# An antibody against the loops and tail of a DUF3906 protein

The surface this antibody Fv covers on its target, a DUF3906 family protein, has three parts: a hydrophobic turn between two strands, an acidic loop following a helix, and the C-terminal tail.

Target: MKFYKVTSEGIWTTIKVIAANSEYEAIGYFVMENQKEGNELEEISVQTMEPNEKIEWECIGFPVYKTVEEIYKKKESKSIPCIVVGLLEN

Starting antibody: VH: QVQLVQSGAEVKKPGASVKVSCKASGYTFTNYNMHWVRQAPGQGLEWMGYISLKTGKAKYNEKFKGKATMTSDTSASTAYMELSSLRSDDTAVYYCARGPKGSKGLGYWGQGTTVTVSS VL: DIVMTQSPSTLSASVGDRVTITCKASQSIGKYVAWYQQKPGKAPKLLISDASTLQSGVPSRFSGSGSGTEFTLTISSLQPDDFATYFCQQTLSSPLTFGQGTKLEIK

This is the structural model for those sequences.
Amino acid sequence: MKFYKVTSEGIWTTIKVIAANSEYEAIGYFVMENQKEGNELEEISVQTMEPNEKIEWECIGFPVYKTVEEIYKKKESKSIPCIVVGLLEN
Amino acid sequence: QVQLVQSGAEVKKPGASVKVSCKASGYTFTNYNMHWVRQAPGQGLEWMGYISLKTGKAKYNEKFKGKATMTSDTSASTAYMELSSLRSDDTAVYYCARGPKGSKGLGYWGQGTTVTVSS
Amino acid sequence: DIVMTQSPSTLSASVGDRVTITCKASQSIGKYVAWYQQKPGKAPKLLISDASTLQSGVPSRFSGSGSGTEFTLTISSLQPDDFATYFCQQTLSSPLTFGQGTKLEIK
């Protein structure tokens, strides 16, 4: 299992970190979950993330960081594939 | 606190150009697209297009291709829209706007820039 | 282009009334509608995104519903501050078209 950052770039950019067994599983899951919500996707890309890669978790006057692995370990459900965290939706 | 502050009102003659600025603060400028919306006097809202502040690439509502040019200056956290070959029916209030985090819509708006085109 | 048709164009109501404004999309747009309030001389204010998500700082008397092609904005008990023009917008795909607006006036 690895972590994947899947991005849809367009008028509304969507970025999710997905735990999956391959790039294809991560992309497929990203597409399926967005289709359930009726979300239109545009230019999709994927990159592998390291478990120790830091993500800005919150900003309380200064940024607070957590690793991808830390966020995953605290999830209620750890089924594969799953969305670990959303990074950007606008 | 997210804030979008636009340049002041402009009065122009037909055939001239105008460049409206939109200075952003309170967030990471390149994390969000910037949209432009116009409103002619007494009329509804028209979406003009957006610029990706990450890439600098703009996409336009077909109605405004050739009329509007959207650009940005990342070092100044400022987006620009230039209107060329102005006509009287370009008279409107022009807004910049940014989406909210986590949903689709225009959650933050500049105060608007009135552009008046008259002989 | 996806056409957004609002009804009614003008609505007269009294303080305390329950008000419903409807927006119809020319094709299915899922949940991807936003609702805005605009007062004269001011920028629009986002009230609702994604059909039903209330924006921060918007009073709970505002609510949105619908999916597919028909959407509603409801004000459960009209207040003096609510007299304004309301717009819907489809947010699914370019161009992000607005409805023509509904002017909410005091009766």

The target's turn carries Ile11 and Trp12, its acidic stretch runs from Glu37 to Glu42, and its tail ends in Leu88, Glu89 and Asn90. Antibody residues are marked heavy-chain or light-chain and numbered sequentially along each chain.

Each mutant is compared with the parent, the best design so far, and its replacements are kept only where stated. All structures and binding effects here are computed estimates that experiments would have to confirm.

## Around the hydrophobic turn

Heavy-chain K101Y + light-chain Y32Q + T91M: good idea or bad idea? Heavy-chain Lys101 grazes target Glu89, light-chain Tyr32 rests on target Gly38 and Asn39, and light-chain Thr91 packs against and hydrogen-bonds to target Trp12.

Result: Bad idea; predicted binding drops. The new tyrosine reaches target Trp57, Glu58 and Leu87, but the pose shifts and heavy-chain His35 leaves target Ile11. The shift may cost more than the new contacts supply.

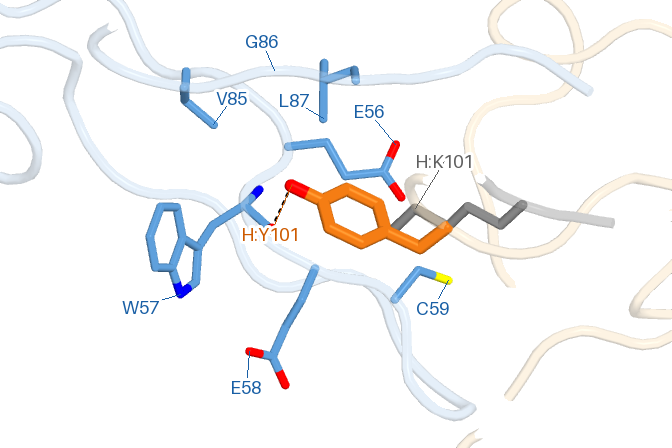
Heavy-chain K101Y near target Trp57, Glu58 and Leu87, with the old side chain gray, the new one orange and target residues blue. These views use one predicted model apiece and draw its polar contacts as dashes; some don't hold up in repeat predictions, and the text doesn't count them.

Before ordering heavy-chain F29S + L53M + S103A, would you expect better or worse binding? Of the original residues, only Ser103 reaches the target, brushing its Glu89 and Asn90.

Result: Neither; predicted binding is about the same. The alanine forms a backbone hydrogen bond with target Glu89, with no evident net benefit, and the other positions still make no lasting contact.

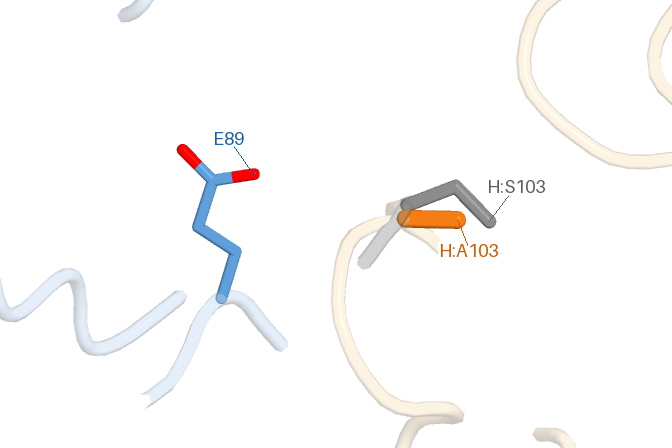
Heavy-chain S103A beside target Glu89.

Should we expect light-chain S93F + L96A to boost binding? The serine skims target Glu40, while the leucine sits against target Ile11 and Trp12.

Result: No, expect a decline. Phenylalanine gains no hold, and alanine scarcely reaches the turn. Lost hydrophobic packing is a likely cause, though the replacements are not tested separately.

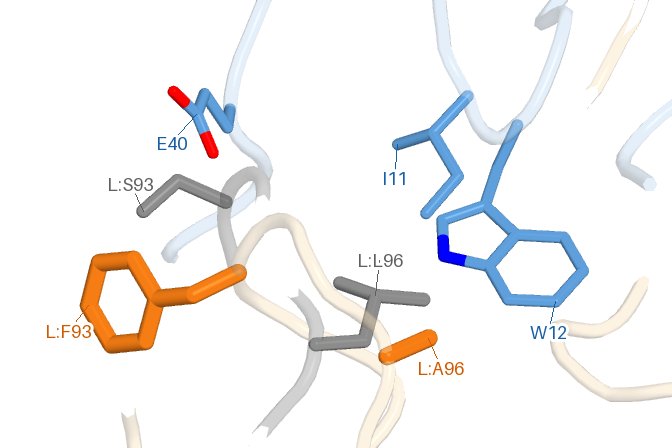
Light-chain S93F + L96A with target Ile11, Trp12 and Glu40.

Is heavy-chain H35W + light-chain K31N + L96Q predicted to bind better or worse than the parent? Heavy-chain His35 and light-chain Leu96 both cradle target Ile11 and Trp12, and the lysine grazes target Glu37.

Result: Worse, by prediction. The new tryptophan and glutamine both hydrogen-bond to the turn, but contacts with target Gly38, Glu40 and Glu89 disappear. Added bulk and polarity in this pocket may unsettle its edges.

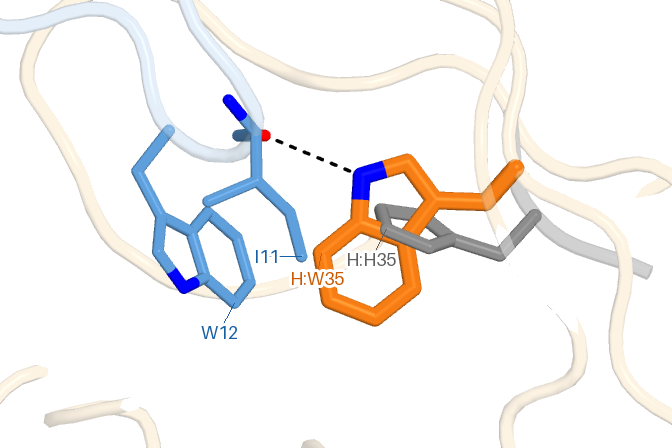
Heavy-chain H35W beside target Ile11 and Trp12.

What verdict would you give heavy-chain K101G + light-chain L96F? The lysine only brushes target Glu89, whereas the leucine lines the pocket for target Ile11 and Trp12.

Result: Unfavourable; predicted binding falls sharply. No reliable pose emerges, so contacts cannot explain it. Phenylalanine might crowd the pocket, or glycine might loosen CDR-H3, the third heavy-chain binding loop.

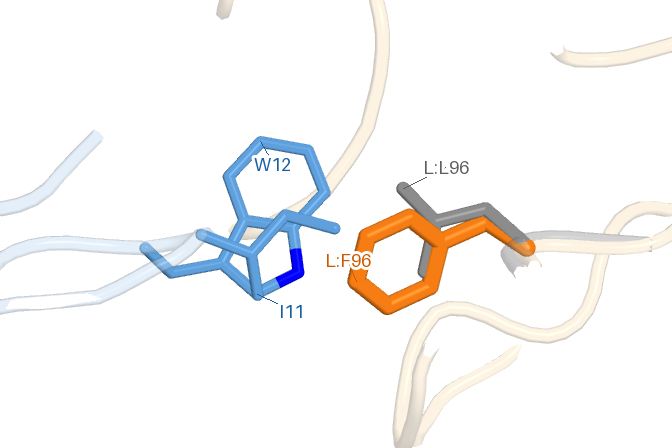
Light-chain L96F laid onto the parent's pose, with target Ile11 and Trp12.

Is heavy-chain H35I + light-chain T91Y a good idea or a bad one? The histidine contacts target Ile11 and Trp12, and the threonine also holds Trp12.

Result: A bad one, with a large predicted loss. The binding pose is again uncertain. Plausibly, the pocket cannot tolerate this reshaping of its walls.

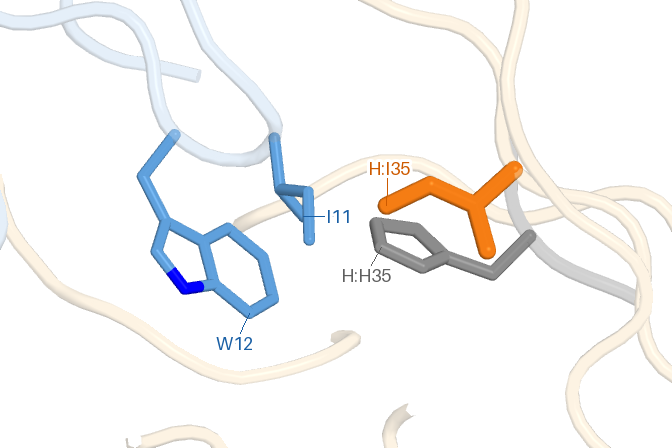
Heavy-chain H35I with target Ile11 and Trp12.

## The acidic loop and CDR-H3

Suppose you order light-chain G30Y: is it predicted to bind better or worse? The glycine has no lasting contact with the target.

Result: Better; predicted binding improves, and this mutant becomes the parent. The tyrosine lies against target Gly38, and light-chain Tyr32 gains packing with target Glu37. Having no side chain, target Gly38 leaves its backbone exposed, which probably suits a flat aromatic ring.

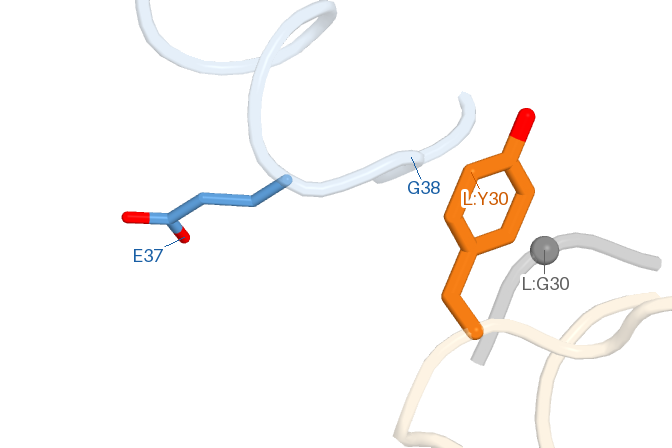
Light-chain G30Y beside target Glu37 and Gly38.

Is a boost likely from heavy-chain K101R + S103G? In this parent the lysine makes no consistent contact, and the serine shares a backbone hydrogen bond with target Glu89.

Result: Yes, a boost is predicted, and both replacements carry forward. The contacts do not explain it: arginine finds no regular partner, and glycine only skims the tail. A change in the loop's preferred shape is one possibility.

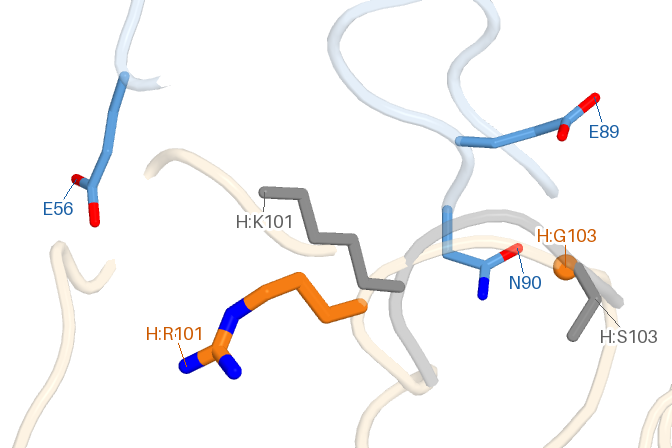
Heavy-chain K101R + S103G with target Glu56, Glu89 and Asn90.

Does light-chain S93A leave predicted binding better or worse? The serine makes glancing contact with target Glu40.

Result: Worse, as computed. Alanine grazes the same residue, so the contacts offer no explanation. Serine's hydroxyl may help support its own loop.

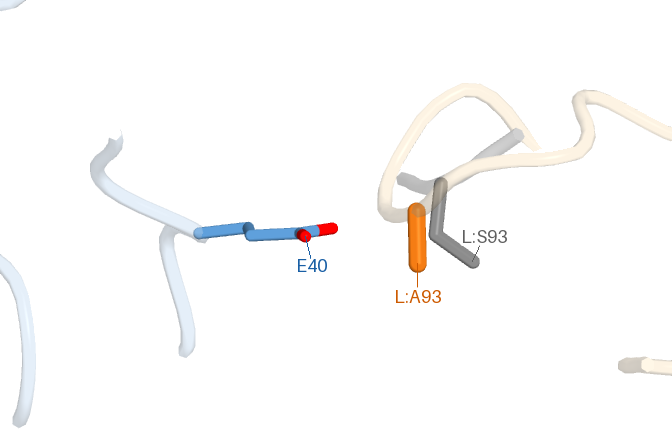
Light-chain S93A near target Glu40.

What is your verdict on heavy-chain P100S + K104Y? The proline's backbone hydrogen-bonds to target Asn90, while the lysine lies along target Trp12 and hydrogen-bonds to Asn39.

Result: Unfavourable; modelled binding goes down. Tyrosine keeps the lysine's partners and adds target Thr14 and Asn90, but serine loses the bond to the tail, and light-chain Tyr32 leaves target Gly38. Proline's rigidity or lysine's charge may matter more than the added contacts.

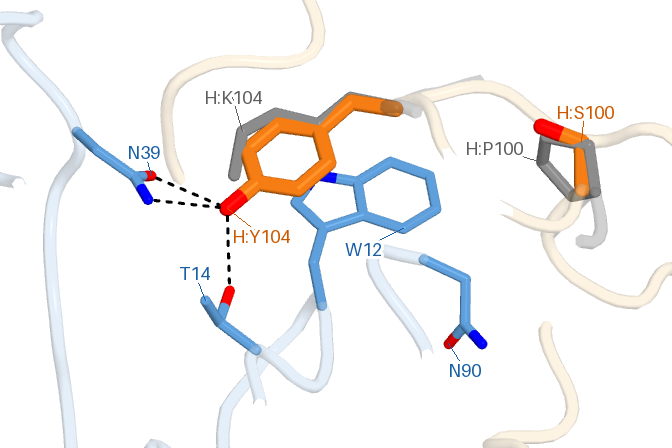
Heavy-chain P100S + K104Y with target Trp12, Thr14, Asn39 and Asn90.

Heavy-chain G99A: good idea or bad? The glycine just reaches target Asn90.

Result: Neither, really. Predicted binding holds steady. Alanine settles against target Trp12 and Asn90, so a methyl group apparently fits but adds little alone.

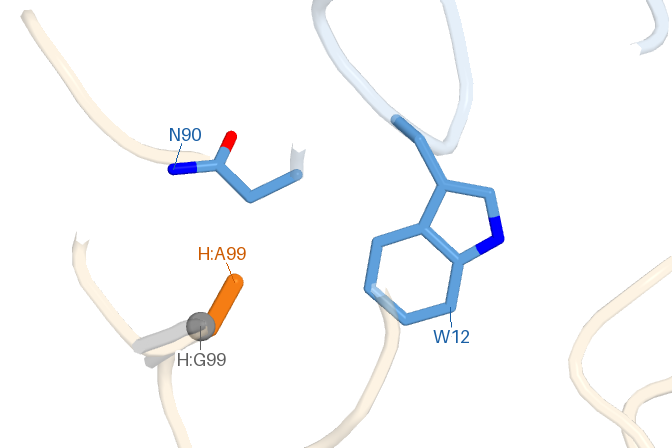
Heavy-chain G99A beside target Trp12 and Asn90.

If you ordered heavy-chain G103S + G105D, would it be expected to bind better or worse than the parent? The first glycine brushes target Glu89 and Asn90, the second target Trp12.

Result: Far worse; predicted binding drops steeply. Both new residues touch the target only lightly, while heavy-chain Lys104 loses its bond to target Asn39 and light-chain Tyr30 leaves target Gly38. A negative charge beside Trp12 on an acidic target is a plausible cause, though the restored serine may contribute.

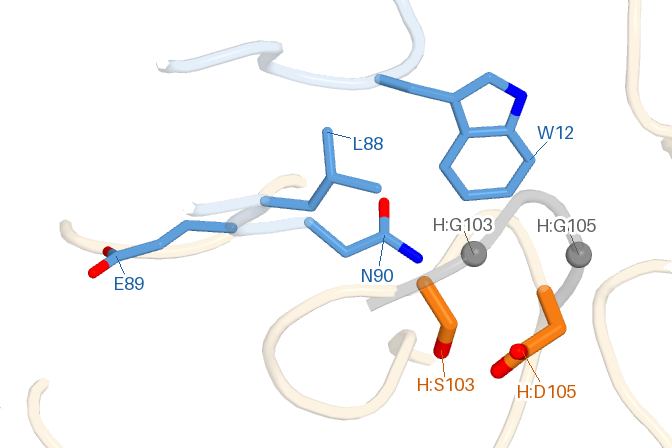
Heavy-chain G103S + G105D with target Trp12, Leu88, Glu89 and Asn90.

## The heavy chain and the target's tail

Should we expect heavy-chain F29S + G99A + G107H to boost binding? Among these, only Gly99 meets the target, lightly, at its Asn90.

Result: Yes, a boost is predicted, and this mutant becomes the parent. Alanine contacts target Trp12, while serine and histidine have no regular partners. Heavy-chain Arg101 now forms a salt bridge with target Glu9, rests on Thr13 and bonds to the backbone of Glu89, although some packing elsewhere is lost. Since G99A alone is neutral, the gain seems to need at least one companion replacement, perhaps to reposition CDR-H3.

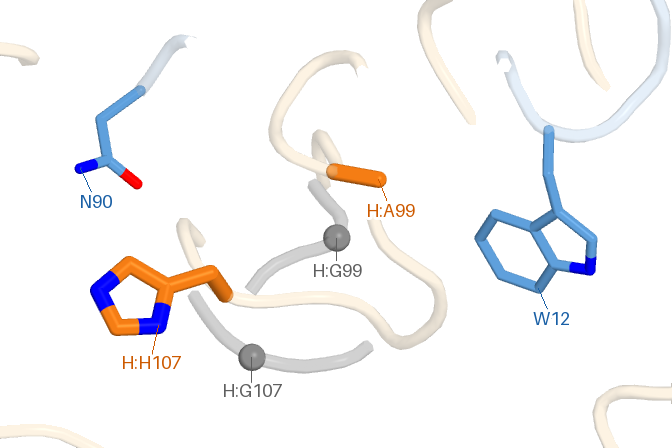
Heavy-chain G99A + G107H with target Trp12 and Asn90.

Is predicted binding better or worse with heavy-chain Y32L + G105M? The tyrosine hydrogen-bonds to the backbone of target Glu89 and Asn90, and the glycine skims target Trp12.

Result: Worse, in the prediction. Leucine loses contact with the tail, and methionine still only grazes Trp12. The missing tyrosine hydroxyl is a likely contributor, though losing the glycine could matter too.

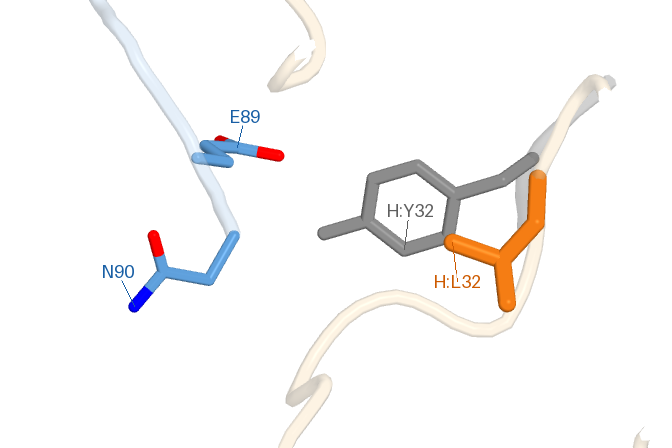
Heavy-chain Y32L near target Glu89 and Asn90.

How would you judge heavy-chain R98Y? The arginine has only marginal contact with target Glu89 and Asn90.

Result: Strongly unfavourable; computed binding falls a long way. Tyrosine packs against target Asn90 and heavy-chain Lys54 gains a salt bridge with target Glu9, so the contacts do not account for the loss. Arginine may brace the base of CDR-H3 or complement the tail's negative charge.

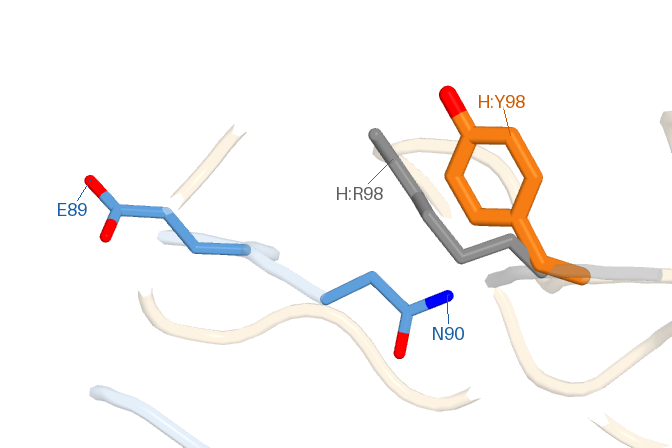
Heavy-chain R98Y beside target Glu89 and Asn90.

Is heavy-chain P100K a good or bad idea? In this parent, the proline rests against target Leu88 and Asn90.

Result: Neither; predicted binding stays level. Lysine lies against target Leu88 and Glu89, while heavy-chain Arg101 loses its packing with target Thr13. The exchange appears roughly even, suggesting proline is not essential here.

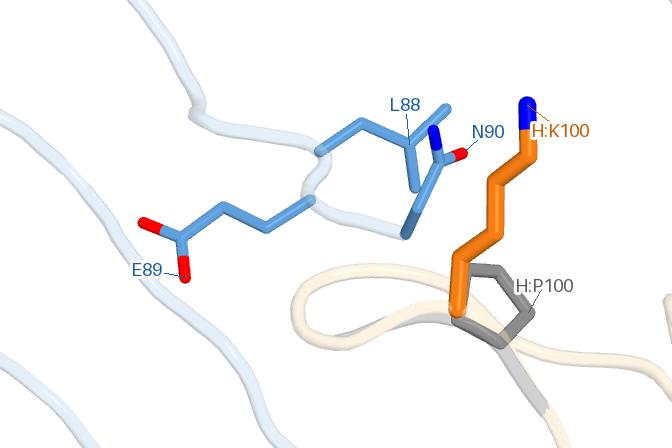
Heavy-chain P100K with target Leu88, Glu89 and Asn90.

You are considering ordering heavy-chain Y32T + P100A + light-chain L92N: is it predicted to bind better or worse? The tyrosine hydrogen-bonds to the target's tail, the proline packs against it, and the leucine brushes target Gly38 and Glu40.

Result: Worse; predicted binding drops. Threonine loses the tail, alanine's backbone bonds to target Asn90, and the new asparagine stays peripheral. The pose shifts, and heavy-chain Arg101 loses target Glu9 and Thr13. A changed grip on the tail may be disturbing the wider interface.

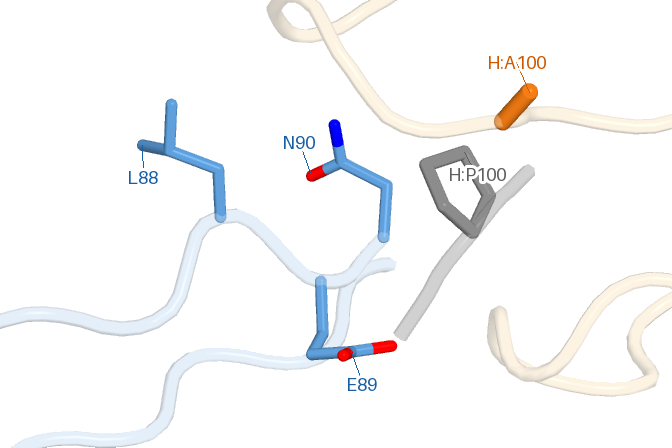
Heavy-chain P100A with target Leu88, Glu89 and Asn90.

## The whole interface

The best design combines light-chain G30Y with heavy-chain F29S + G99A + K101R + S103G + G107H. It is predicted to bind far better than the starting antibody, with a confidently modelled interface.

Final antibody: VH: QVQLVQSGAEVKKPGASVKVSCKASGYTSTNYNMHWVRQAPGQGLEWMGYISLKTGKAKYNEKFKGKATMTSDTSASTAYMELSSLRSDDTAVYYCARAPRGGKGLHYWGQGTTVTVSS VL: DIVMTQSPSTLSASVGDRVTITCKASQSIYKYVAWYQQKPGKAPKLLISDASTLQSGVPSRFSGSGSGTEFTLTISSLQPDDFATYFCQQTLSSPLTFGQGTKLEIK

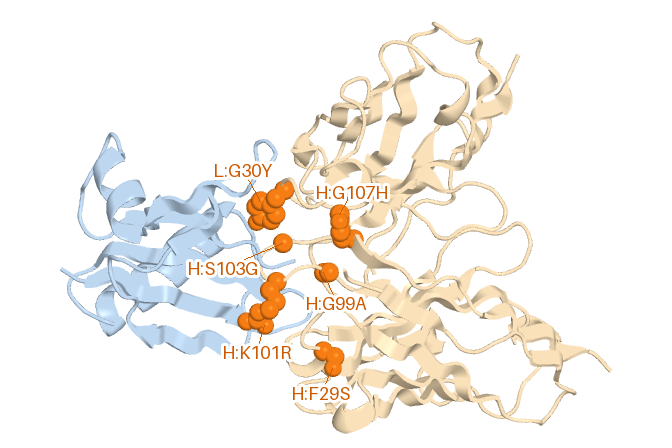
The final complex, with the target pale blue, the antibody pale orange and side chains that differ from the start as orange spheres.

The predictions favor a snug, largely hydrophobic pocket around target Ile11 and Trp12. Heavy-chain His35, Trp47, Tyr50, Ala99, Lys104 and Leu106 build it with light-chain Thr91 and Leu96, while heavy-chain Asn33 hydrogen-bonds to the turn's backbone.

Around that pocket, they favor tyrosines and positive charge. Light-chain Tyr30 and Tyr32 cover target Glu37 to Asn39, and heavy-chain Tyr32 hydrogen-bonds to the tail. Heavy-chain Arg101 pairs with target Glu9 and Glu89, and heavy-chain Lys59 with target Glu42. Heavy-chain position 100 accepts proline or lysine against the tail.

They also favor keeping heavy-chain Arg98 and light-chain Ser93, despite their sparse contacts. The changes to avoid, judging from mutants with several replacements, are resizing light-chain Leu96 or making it polar, replacing heavy-chain His35, enlarging light-chain Thr91 or heavy-chain Gly105, and removing Tyr32 from either antibody chain.